Researcher: The target is the AlpA family phage regulatory protein from Balneolaceae, and the binder is an antibody Fv with a heavy chain (HC) and a light chain (LC), each numbered sequentially from its first residue.

Target sequence: MSNLNIIRIQDLADRLSVSRQTIWRLSKTDPNFPPKVRLTGQCVGFREQQVESWLESKTEAETEEVAA

Starting binder: VH: EVQLVESGGGLVQPGGSLRLSCAASGFTIGSYIMHWVRQAPGKGLEWIGEIDSGYSKINVHEKFKDRFTISVDKAKNSAYLQMNSLRAEDTAVYYCTRGPGKDLDDPGGLVWGQGTLVTVSS VL: DIQLTQSPSSLSASVGDRVTITCRASESIIEIGVNALQWYQQKPGKAPKLLIYAASSLESGVPSRFSGSGSGTDFTLTISSLQPEDFATYYCQQDKSYSTFGQGTKLEIK

Folding the sequences together gives this model.
């Protein structure tokens, strides 16, 4: 059975050290930001695995060319 | 219909106190960060502070911390700004506005009240 | 406090003109690649109206003649062809750290 952890919106904000306003902006402007999951009316969050994948997509790794 | 209505403004003498109310309708105030912003006549917007009553977090700008307090009464679905030791420079229109909620459906900065005027004068 | 300085403080322009207003933050207001910068319009006796969020994203129902640009510390609001209803005061606002507003730019008819 897979682990189905849901990260609540304020918890994600806390983990990223940003405000809920920034989570909202990310949700509107970043096409790769995880889709929200609504379990009940006010129980809204994100799948932990999708957050991890999104955060990995933000990892800087590929543009460190030495200038010629 | 989502709406904010400020009230409690009026004429007050220097050194006096006033409590402003921000009544919310169409949403549950405890699910959102609420802000107070003021504007002196002919001047710009000035942020006073915020309250996230769902997480018991209050932030008031250092300029106002010793004289102004922010609270929420969830039963009345209202936010409050308590202003003490009022000065002439506190004369302004006071707005409440709704910030981000718990569910990302409603963005911040779209919902404002009409404002309530506070005049501090002898 | 993150301070926002707008330029100019006021300007006069004619209907049809292209208008540019700048906002400079005292430090970077980027969070995870997104700018915590909004633009508001305010008409006399009215509450502010949100035009642009995240520096460049146009709020629903705002005319496409409004646009925002910039990143980090330097931001610009542009009105491509001024209309009679655009004469107002414009504010930038940051919410990376608490909230602060620029001092405002009053746009008047020439």
């Amino acid at each position: 059975m897979s682990n189905l952890n849901i990260i609540r919106i304020q918890d994600l904000a806390d983990r990223l050290s940003v405000s809920r306003q920034t989570i909202w902006r990310l949700s509107k402007t970043d096409p790769n930001f995880p889709p929200k999951v609504r379990l009940t009316g006010q129980c809204v969050g994100f799948r932990e695995q999708q957050v991890e994948s999104w955060l990995e997509s933000k990892t800087e790794a590929e543009t460190e060319e030495v200038a010629a | 219909e989502v709406q904010l209505v400020e009230s409690g403004g009026g004429l007050v003498q220097p050194g006096g106190s006033l409590r402003l109310s921000c009544a919310a309708s169409g949403f549950t105030i405890g699910s959102y960060i609420m802000h107070w912003v003021r504007q002196a006549p002919g001047k710009g917007l000035e942020w006073i502070g915020e309250i996230d009553s769902g997480y018991s977090k209050i932030n008031v700008h250092e300029k106002f911390k010793d004289r102004f307090t922010i609270s929420v009464d969830k039963a009345k679905n209202s936010a409050y700004l308590q202003m003490n030791s009022l000065r002439a420079e506190d004369t302004a229109v006071y707005y409440c506005t709704r910030g981000p909620g718990k569910d990302l459906d409603d963005p911040g900065g779209l919902v404002w009240g009409q404002g309530t005027l506070v005049t501090v004068s002898s | 406090d993150i301070q926002l300085t707008q330029s100019p403080s006021s300007l006069s322009a004619s209907v049809g003109d292209r208008v540019t207003i700048t906002c400079r933050a005292s430090e970077s207001i980027i969070e995870i690649g997104v700018n915590a910068l909004q633009w508001y319009q305010q008409k006399p006796g009215k509450a502010p109206k949100l035009l642009i969020y995240a520096a460049s994203s146009l709020e629903s129902g705002v005319p496409s003649r409004f646009s925002g640009s910039g990143s980090g510390t330097d931001f610009t609001l542009t009105i491509s062809s001024l209309q009679p209803e655009d004469f107002a005061t414009y504010y930038c606002q940051q919410d990376k750290s608490y909230s602060t507003f620029g001092q405002g730019t009053k746009l008047e008819i020439k």

No one has measured binding here; the structures and the effects discussed are all calculated by a structure prediction model.

The first variant makes two changes in CDR-H3, HC D105->Y and HC G108->P. In the starting design, D105 forms salt bridges with target K36 and R38, while G108 has no steady contact. What happens?

Modeller: Predicted affinity increases, so both changes enter the template. Y105 gives up the salt bridges and only grazes target W24, K28 and K36. P108 now packs against target W24. Elsewhere, HC S31 loses its H-bond to target Q42 and HC G101 its backbone H-bond to target R20. A plausible reason for the gain is the new nonpolar contact on W24, but the two changes are not separated.

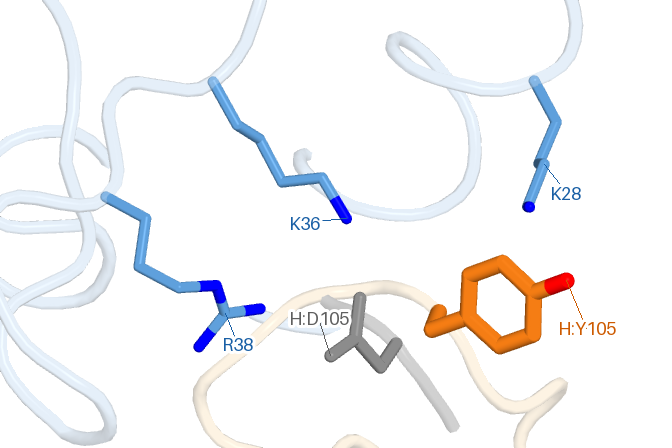
HC D105->Y, with the old side chain in gray, the new one in orange and target residues K28, K36 and R38 in blue. These views use one predicted model apiece and draw its polar contacts as dashes; only those that persist from model to model count as bonds in the text.

Researcher: Staying in CDR-H3, the next variant combines HC G101->P with HC P107->N. G101 sits lightly against target R20, and P107 packs on target W24. Does the loop accept both?

Modeller: Predicted affinity decreases sharply, and the template keeps G101 and P107. The model does not place this variant confidently enough for its new contacts to be read. One possible reason is that proline stiffens the backbone where glycine was flexible; replacing a nonpolar proline beside W24 with polar asparagine may also hurt.

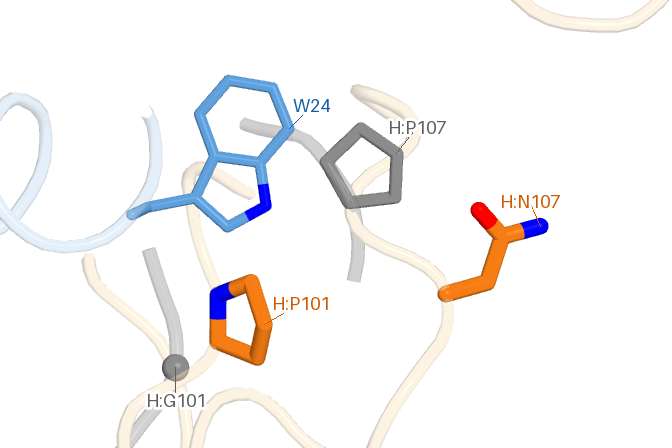
HC P107->N and HC G101->P, laid onto the earlier design's pose, with target W24.

Researcher: Now three changes: HC K57->R in CDR-H2, HC K102->P in CDR-H3 and LC D95->E in CDR-L3. K57 brushes target Q10, and K102 brushes target I9 and V44. D95 packs on target Q21 and forms a salt bridge with target R25.

Modeller: This variant becomes the template, because predicted affinity increases. R57 packs on target Q10 and forms a salt bridge with target D14. P102 packs on target Q42. E95 keeps both of the old contacts and adds a backbone H-bond to target S19. Nearby, HC H35 gains an H-bond to target Q21 and HC D103 a salt bridge with target K36, while HC L104 trades its packing on target I23 and W24 for a backbone H-bond to W24. The opposite charges of R57 and D14 probably help, though the share of each change is unknown.

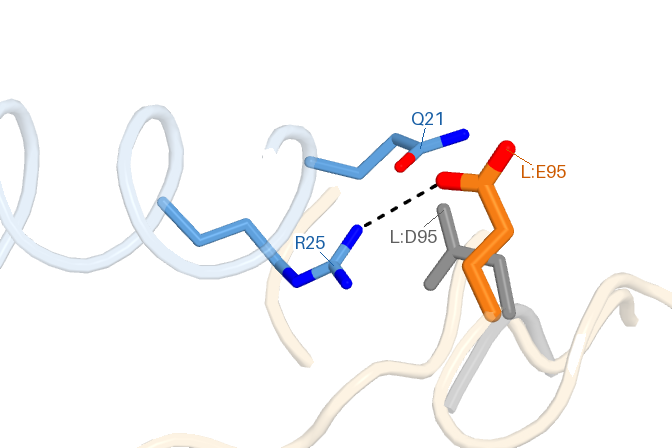
LC D95->E, with target Q21 and R25.

Researcher: What if HC Y55->L in CDR-H2 is joined by LC A36->T in CDR-L1 and LC S57->R in CDR-L2? Y55 packs on target Q10, A36 lies loosely near target T22 and R25, and S57 just reaches target T29.

Modeller: Predicted affinity stays about the same, so the template is unchanged. L55 still packs on target Q10, and T36 packs on target R25. R57 on the light chain packs on target T29, and its side chain H-bonds to the backbone of target K28 and T29. Against that, HC P100 loses its backbone H-bond to target R20, and HC D103 its salt bridge with target K36. The gains and losses may simply cancel.

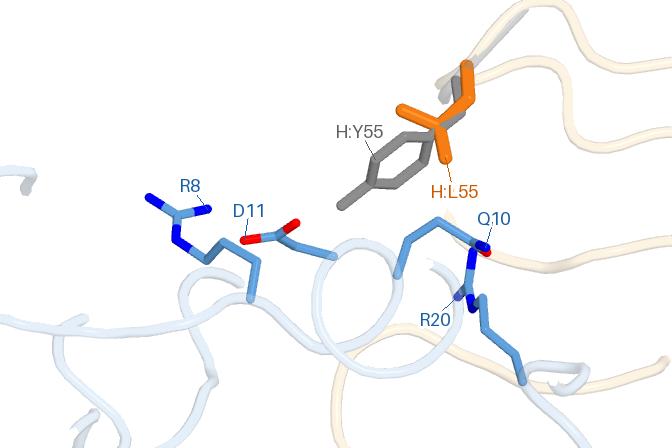
HC Y55->L, with target R8, Q10, D11 and R20.

Researcher: The next variant touches three contact residues at once: HC R57->V, HC P100->D and LC E31->Q. R57 packs on target Q10 and pairs with target D14. P100, in CDR-H3, packs on target R20 and Q21 and makes a backbone H-bond to R20. E31, in CDR-L1, packs on target V18 and T22 and H-bonds to T22.

Modeller: Here predicted affinity decreases by a large margin, and none of the three is kept. The predicted pose is too uncertain to show what V57, D100 or Q31 touches. Valine cannot replace arginine's charge opposite D14, which is one likely cost, but the contributions of the other two cannot be told apart from it.

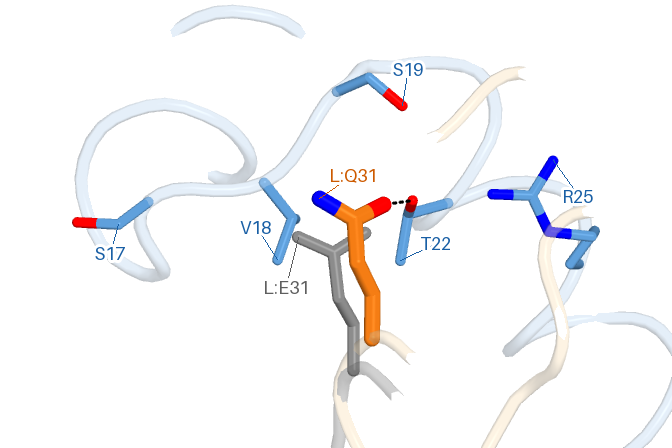
LC E31->Q, with target S17, V18, S19, T22 and R25.

Researcher: Consider HC Y55->E and HC Y105->D together with LC I32->W in CDR-L1. Y55 packs on target Q10, and Y105 only skims target W24, K28 and K36. I32 packs on target L16, V18, L26, W54 and K58.

Modeller: Predicted affinity increases, and all three changes join the template. E55 still packs on target Q10, and D105 restores a salt bridge with target K36. W32 packs on target L16, L26, W54, L55 and K58; its side chain H-bonds to the backbone of L16, and its own backbone H-bonds to K58. Some contacts disappear: the backbone H-bonds from HC P100 to target R20 and from HC L104 to target W24, and the salt bridge between HC D103 and target K36. Tryptophan's large aromatic surface probably suits this nonpolar patch, although the variant does not isolate it.

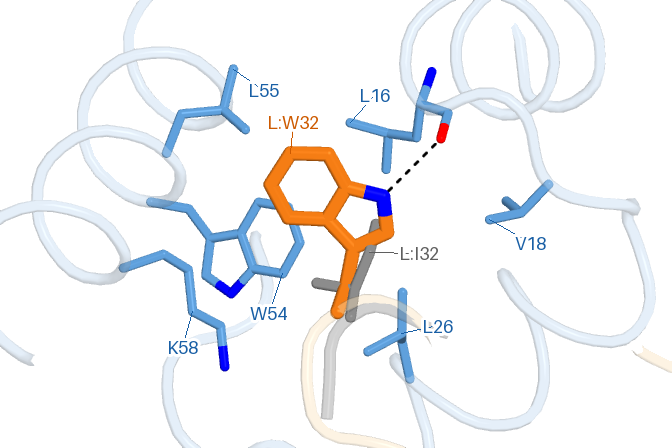
LC I32->W, with target L16, V18, L26, W54, L55 and K58.

Researcher: From that template, CDR-H3 takes HC D103->N, HC L104->P and HC P108->Y. D103 forms a salt bridge with target R38 and packs on target V44. L104 packs on target I9, S27 and F46 and makes a backbone H-bond to target K28. P108 packs on target Q21 and W24.

Modeller: The template stands, since predicted affinity decreases. N103 has only loose contact with target I9, K36 and V44. P104 packs on target I9 and K36 with a backbone H-bond to target W24, and Y108 covers the same two residues as P108. HC D106 gains a backbone H-bond to W24, but HC P107 no longer packs there. Neutral asparagine cannot keep the salt bridge with R38, a probable part of the loss.

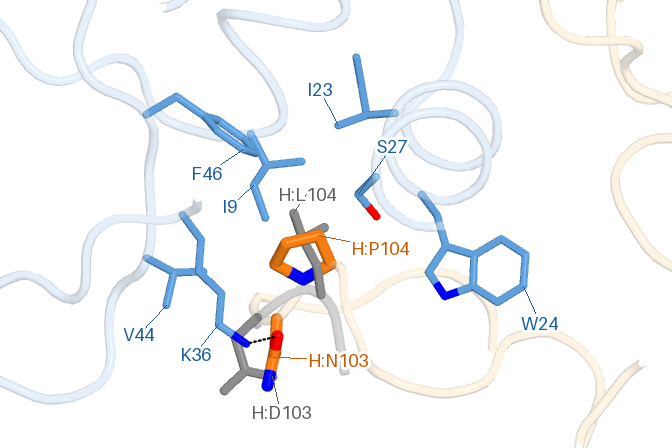
HC L104->P and HC D103->N, with target I9, I23, W24, S27, K36, V44 and F46.

Researcher: In CDR-H2, how do HC D52->Y and HC I58->T fare? D52 has a salt bridge with target R20, and I58 has no steady target contact.

Modeller: Predicted affinity is essentially unchanged, and D52 and I58 remain in the template. Y52 packs on target R20 in place of the salt bridge, while T58 is as detached as I58. The aromatic ring may make up for the missing charge by resting against arginine.

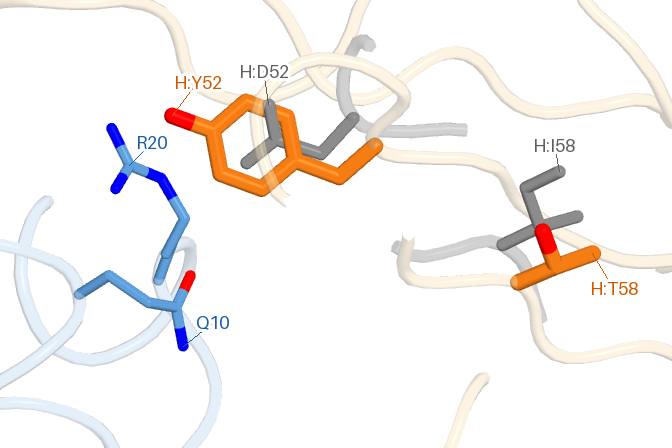
HC D52->Y and HC I58->T, with target Q10 and R20.

Researcher: Then try HC D52->H with HC L104->F and LC Y53->N. D52 pairs with target R20, and L104 packs on target I9, S27 and F46 with its backbone H-bond to target K28. Y53, a framework residue, packs on target W24 and K28.

Modeller: Predicted affinity decreases sharply; the template does not move. H52 packs on target R20, and N53 keeps only target W24. F104 actually gains contacts, adding target I23 and W24 to its packing and a second backbone H-bond, to W24. The surroundings shift too: HC D105 loses its salt bridge with target K36, and HC G101 its backbone H-bond to R20. Those losses may contribute, but the contacts do not explain so large a drop.

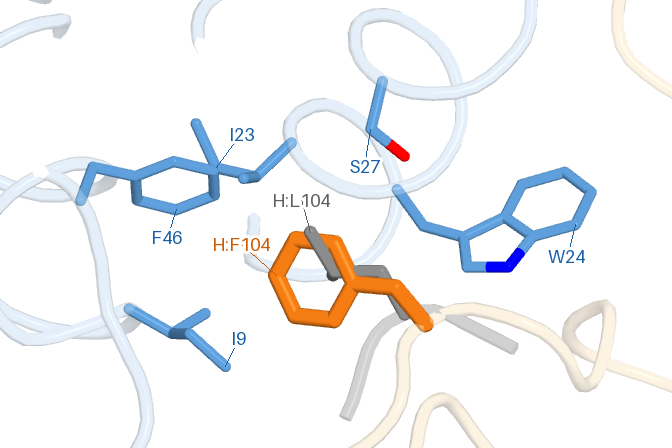
HC L104->F, with target I9, I23, W24, S27 and F46.

Researcher: Does a smaller residue at HC 104 behave differently? This variant has HC L104->V, HC D106->I and LC E31->D. L104 has the contacts just described, D106 merely nears target W24, and E31 packs on target V18 and T22 and H-bonds to T22.

Modeller: Again there is a large decrease in predicted affinity, and nothing is carried forward. V104 packs on target I9 and S27 but not F46, and its backbone H-bonds move to target W24 and S27. I106 is still only near W24, and D31 keeps all the contacts of E31. Valine is shorter than leucine, which may explain the lost reach to F46; the share due to D106->I stays open.

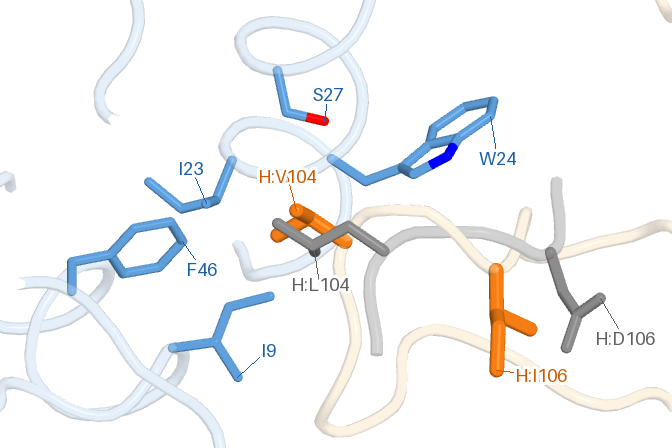
HC L104->V and HC D106->I, with target I9, I23, W24, S27 and F46.

Researcher: Another set spreads across three loops: HC D52->T, HC P102->L and LC V34->I. D52 pairs with target R20. P102 lies loosely by target I9, R20, Q42 and V44, and V34, in CDR-L1, packs on target R25 and L26.

Modeller: It loses heavily in predicted affinity, so the template stays put. T52 hardly meets target R20, L102 makes a backbone-to-backbone H-bond with target V44, and I34 packs just as V34 does. HC D103 loses its salt bridge with target R38, HC E55 its packing on target Q10, and HC G101 its backbone H-bond to R20. Threonine has no charge to offer R20, which may matter alongside these wider losses.

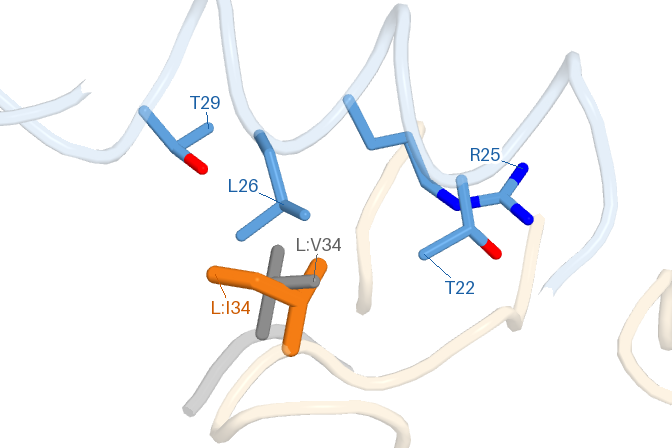
LC V34->I, with target T22, R25, L26 and T29.

Researcher: On the light chain alone, CDR-L1 gets LC W32->M and LC Q38->W. W32 packs on target L16, L26, W54, L55 and K58 and has H-bonds to L16 and K58. Q38 H-bonds to target R25.

Modeller: That pair brings a steep decrease in predicted affinity, and W32 and Q38 stay. M32 packs only on target L16 and L26, with both H-bonds gone. W38 packs on target Q21 and W24 but no longer bonds to R25. Methionine lacks tryptophan's broad aromatic surface, a likely reason for the lost coverage.

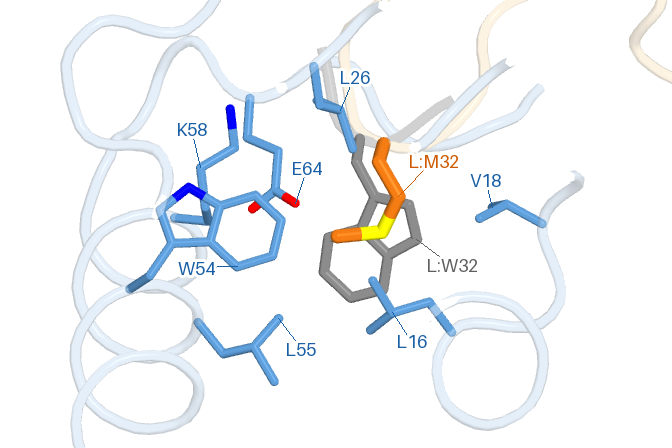
LC W32->M, with target L16, V18, L26, W54, L55, K58 and E64.

Researcher: Phenylalanine returns at HC 104, now with HC D106->S. L104 still packs on target I9, S27 and F46, with a backbone H-bond to target K28, and D106 is barely in reach of target W24.

Modeller: Predicted affinity falls far below that of the template, which is retained. F104 keeps every contact of L104 and adds packing on target W24; S106 is as marginal as D106. The contacts do not explain the loss. Perhaps the bulkier ring fits at a cost that they do not show.

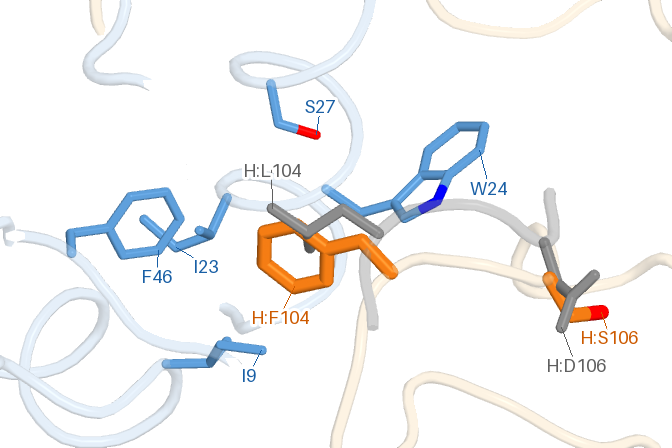
HC L104->F and HC D106->S, with target I9, I23, W24, S27 and F46.

Researcher: What about removing the side chain there? The variant has HC L104->G, LC Y53->F and LC E95->L. L104 fills the same place as before, Y53 packs on target W24 and K28, and E95 packs on target Q21 and pairs with target R25.

Modeller: Predicted affinity decreases, and the template is kept. G104 leaves only faint contacts, F53 packs as Y53 does, and L95 loses the salt bridge and sits loosely by target Q21 and R25. LC Q38 also loses its H-bond to R25. Glycine has no side chain to fill the nonpolar site and leucine no charge for R25, so both are plausible causes.

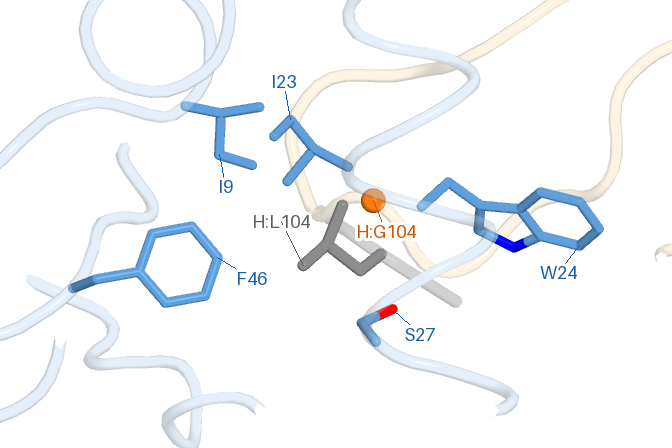
HC L104->G, with target I9, I23, W24, S27 and F46.

Researcher: A gentler-looking set is HC D52->E, HC E55->Y and LC Y53->W. D52 pairs with target R20, E55 packs on target Q10, and Y53 packs on target W24 and K28.

Modeller: Predicted affinity decreases, leaving the template as it was. Yet E52 keeps the salt bridge with target R20, Y55 still packs on target Q10, and W53 adds target T29 to the old contacts. Nothing in these contacts accounts for the loss.

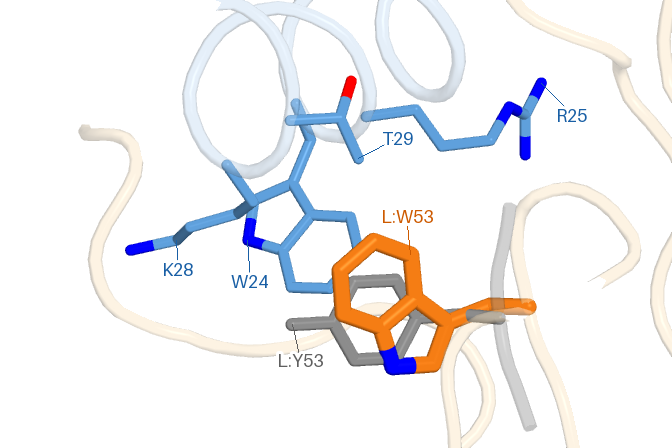
LC Y53->W, with target W24, R25, K28 and T29.

Researcher: And HC E50->F with HC L104->Y? E50, in CDR-H2, only touches the edge of target Q21, while L104 packs on target I9, S27 and F46 and has its backbone H-bond to target K28.

Modeller: The decrease in predicted affinity is large, so neither change is adopted. F50 has no steady contact. Y104 packs more widely, adding target I23, W24 and K36, and its backbone H-bond moves from K28 to W24. HC D103 stops packing on target V44. As with phenylalanine, extra contact at 104 does not bring a gain, possibly because the ring is too large for the site.

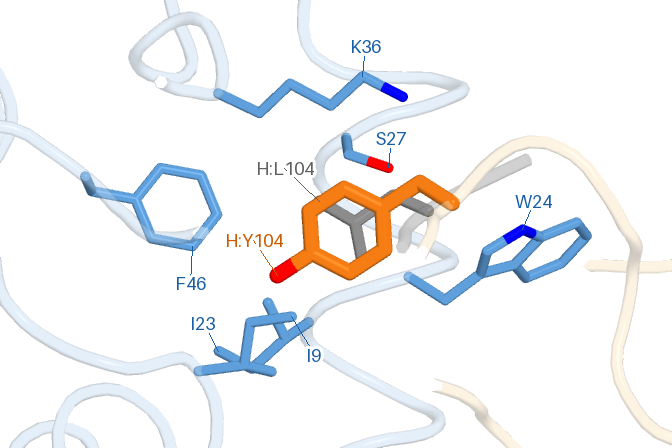
HC L104->Y, with target I9, I23, W24, S27, K36 and F46.

Researcher: Three more CDR-H3 positions change together: HC P100->L, HC G101->V and HC D103->P. P100 packs on target R20 and Q21, G101 makes a backbone H-bond to R20, and D103 pairs with target R38 and packs on target V44.

Modeller: Predicted affinity drops sharply, and the template holds. L100 moves to target W24, V101 packs on target R20 and Q21 without the H-bond, and P103 only skims target V44. HC L104 loses target I9 and its H-bond to target K28, and HC P107 loses W24. Uncharged proline cannot pair with R38, one likely cost within a broader rearrangement.

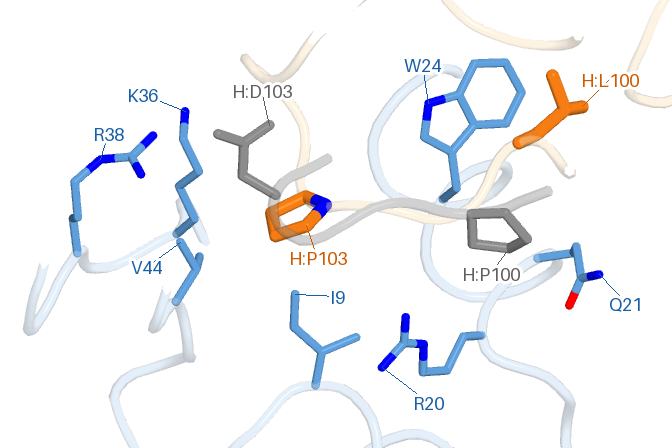
HC D103->P and HC P100->L, with target I9, R20, Q21, W24, K36, R38 and V44.

Researcher: Next come HC P100->K, HC D105->F and LC E95->R. P100 packs on target R20 and Q21, D105 has a salt bridge with target K36, and E95 packs on Q21 and pairs with target R25.

Modeller: This too gives a large decrease in predicted affinity, and the template is unchanged. No pose is firm enough to reveal the new contacts. Lysine near R20 and arginine near R25 would each place like charges together, a probable source of trouble.

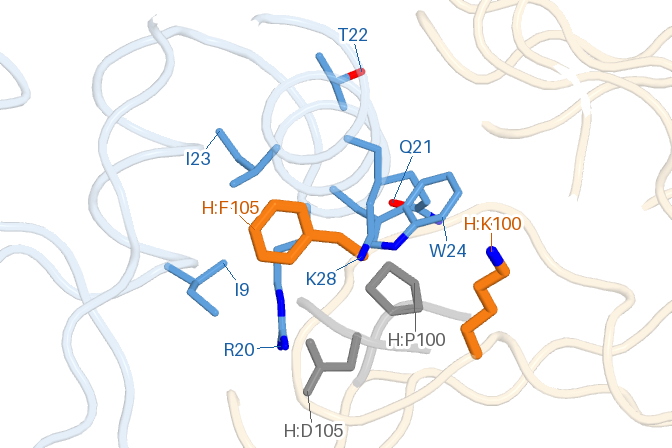
HC D105->F and HC P100->K, laid onto the earlier design's pose, with target I9, R20, Q21, T22, I23, W24 and K28.

Researcher: Which design is the overall best, and how does it differ from the start?

Modeller: It is the template set by the variant with LC I32->W. It carries HC Y55->E, K57->R, K102->P and G108->P, and LC I32->W and D95->E; HC 105 is aspartate again. Its predicted affinity is far higher than the starting design's, with moderate confidence in the predicted interface.

Final binder: VH: EVQLVESGGGLVQPGGSLRLSCAASGFTIGSYIMHWVRQAPGKGLEWIGEIDSGESRINVHEKFKDRFTISVDKAKNSAYLQMNSLRAEDTAVYYCTRGPGPDLDDPPGLVWGQGTLVTVSS VL: DIQLTQSPSSLSASVGDRVTITCRASESIIEWGVNALQWYQQKPGKAPKLLIYAASSLESGVPSRFSGSGSGTDFTLTISSLQPEDFATYYCQQEKSYSTFGQGTKLEIK

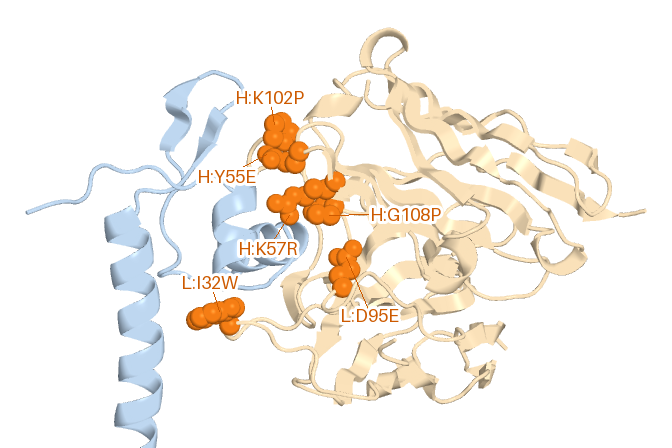
The whole final complex, with the target in pale blue, the binder in pale orange and the side chains that differ from the start as orange spheres.

Researcher: So what does this target want from a binder?

Modeller: The predictions favor negative charge facing the target's basic residues: HC D103 toward R38, HC D105 toward K36 and LC E95 toward R25. HC D52 pairs with R20, but tyrosine does about as well there. HC 105 is also less strict than it looks, since tyrosine arrives in one improved variant and aspartate returns in another. Positive charge suits HC 57, where arginine meets D14.

The nonpolar surface calls for fitted shapes. A broad aromatic at LC 32 covers L16, L26, W54 and L55, and prolines at HC 107 and 108 pack on W24. Leucine is the safest choice at HC 104: proline, valine, glycine, phenylalanine and tyrosine all appear in weaker variants, even when the aromatics gain contacts. Keeping P100 and G101 on the heavy chain, and Y53 and Q38 on the light chain, is also favored.

What to avoid, then, is positive charge facing R20 or R25, loss of the acid at HC 103, and extra bulk at HC 104 added just to gain contact. Most of these changes were tried in combination, so they are leanings, not separate proofs.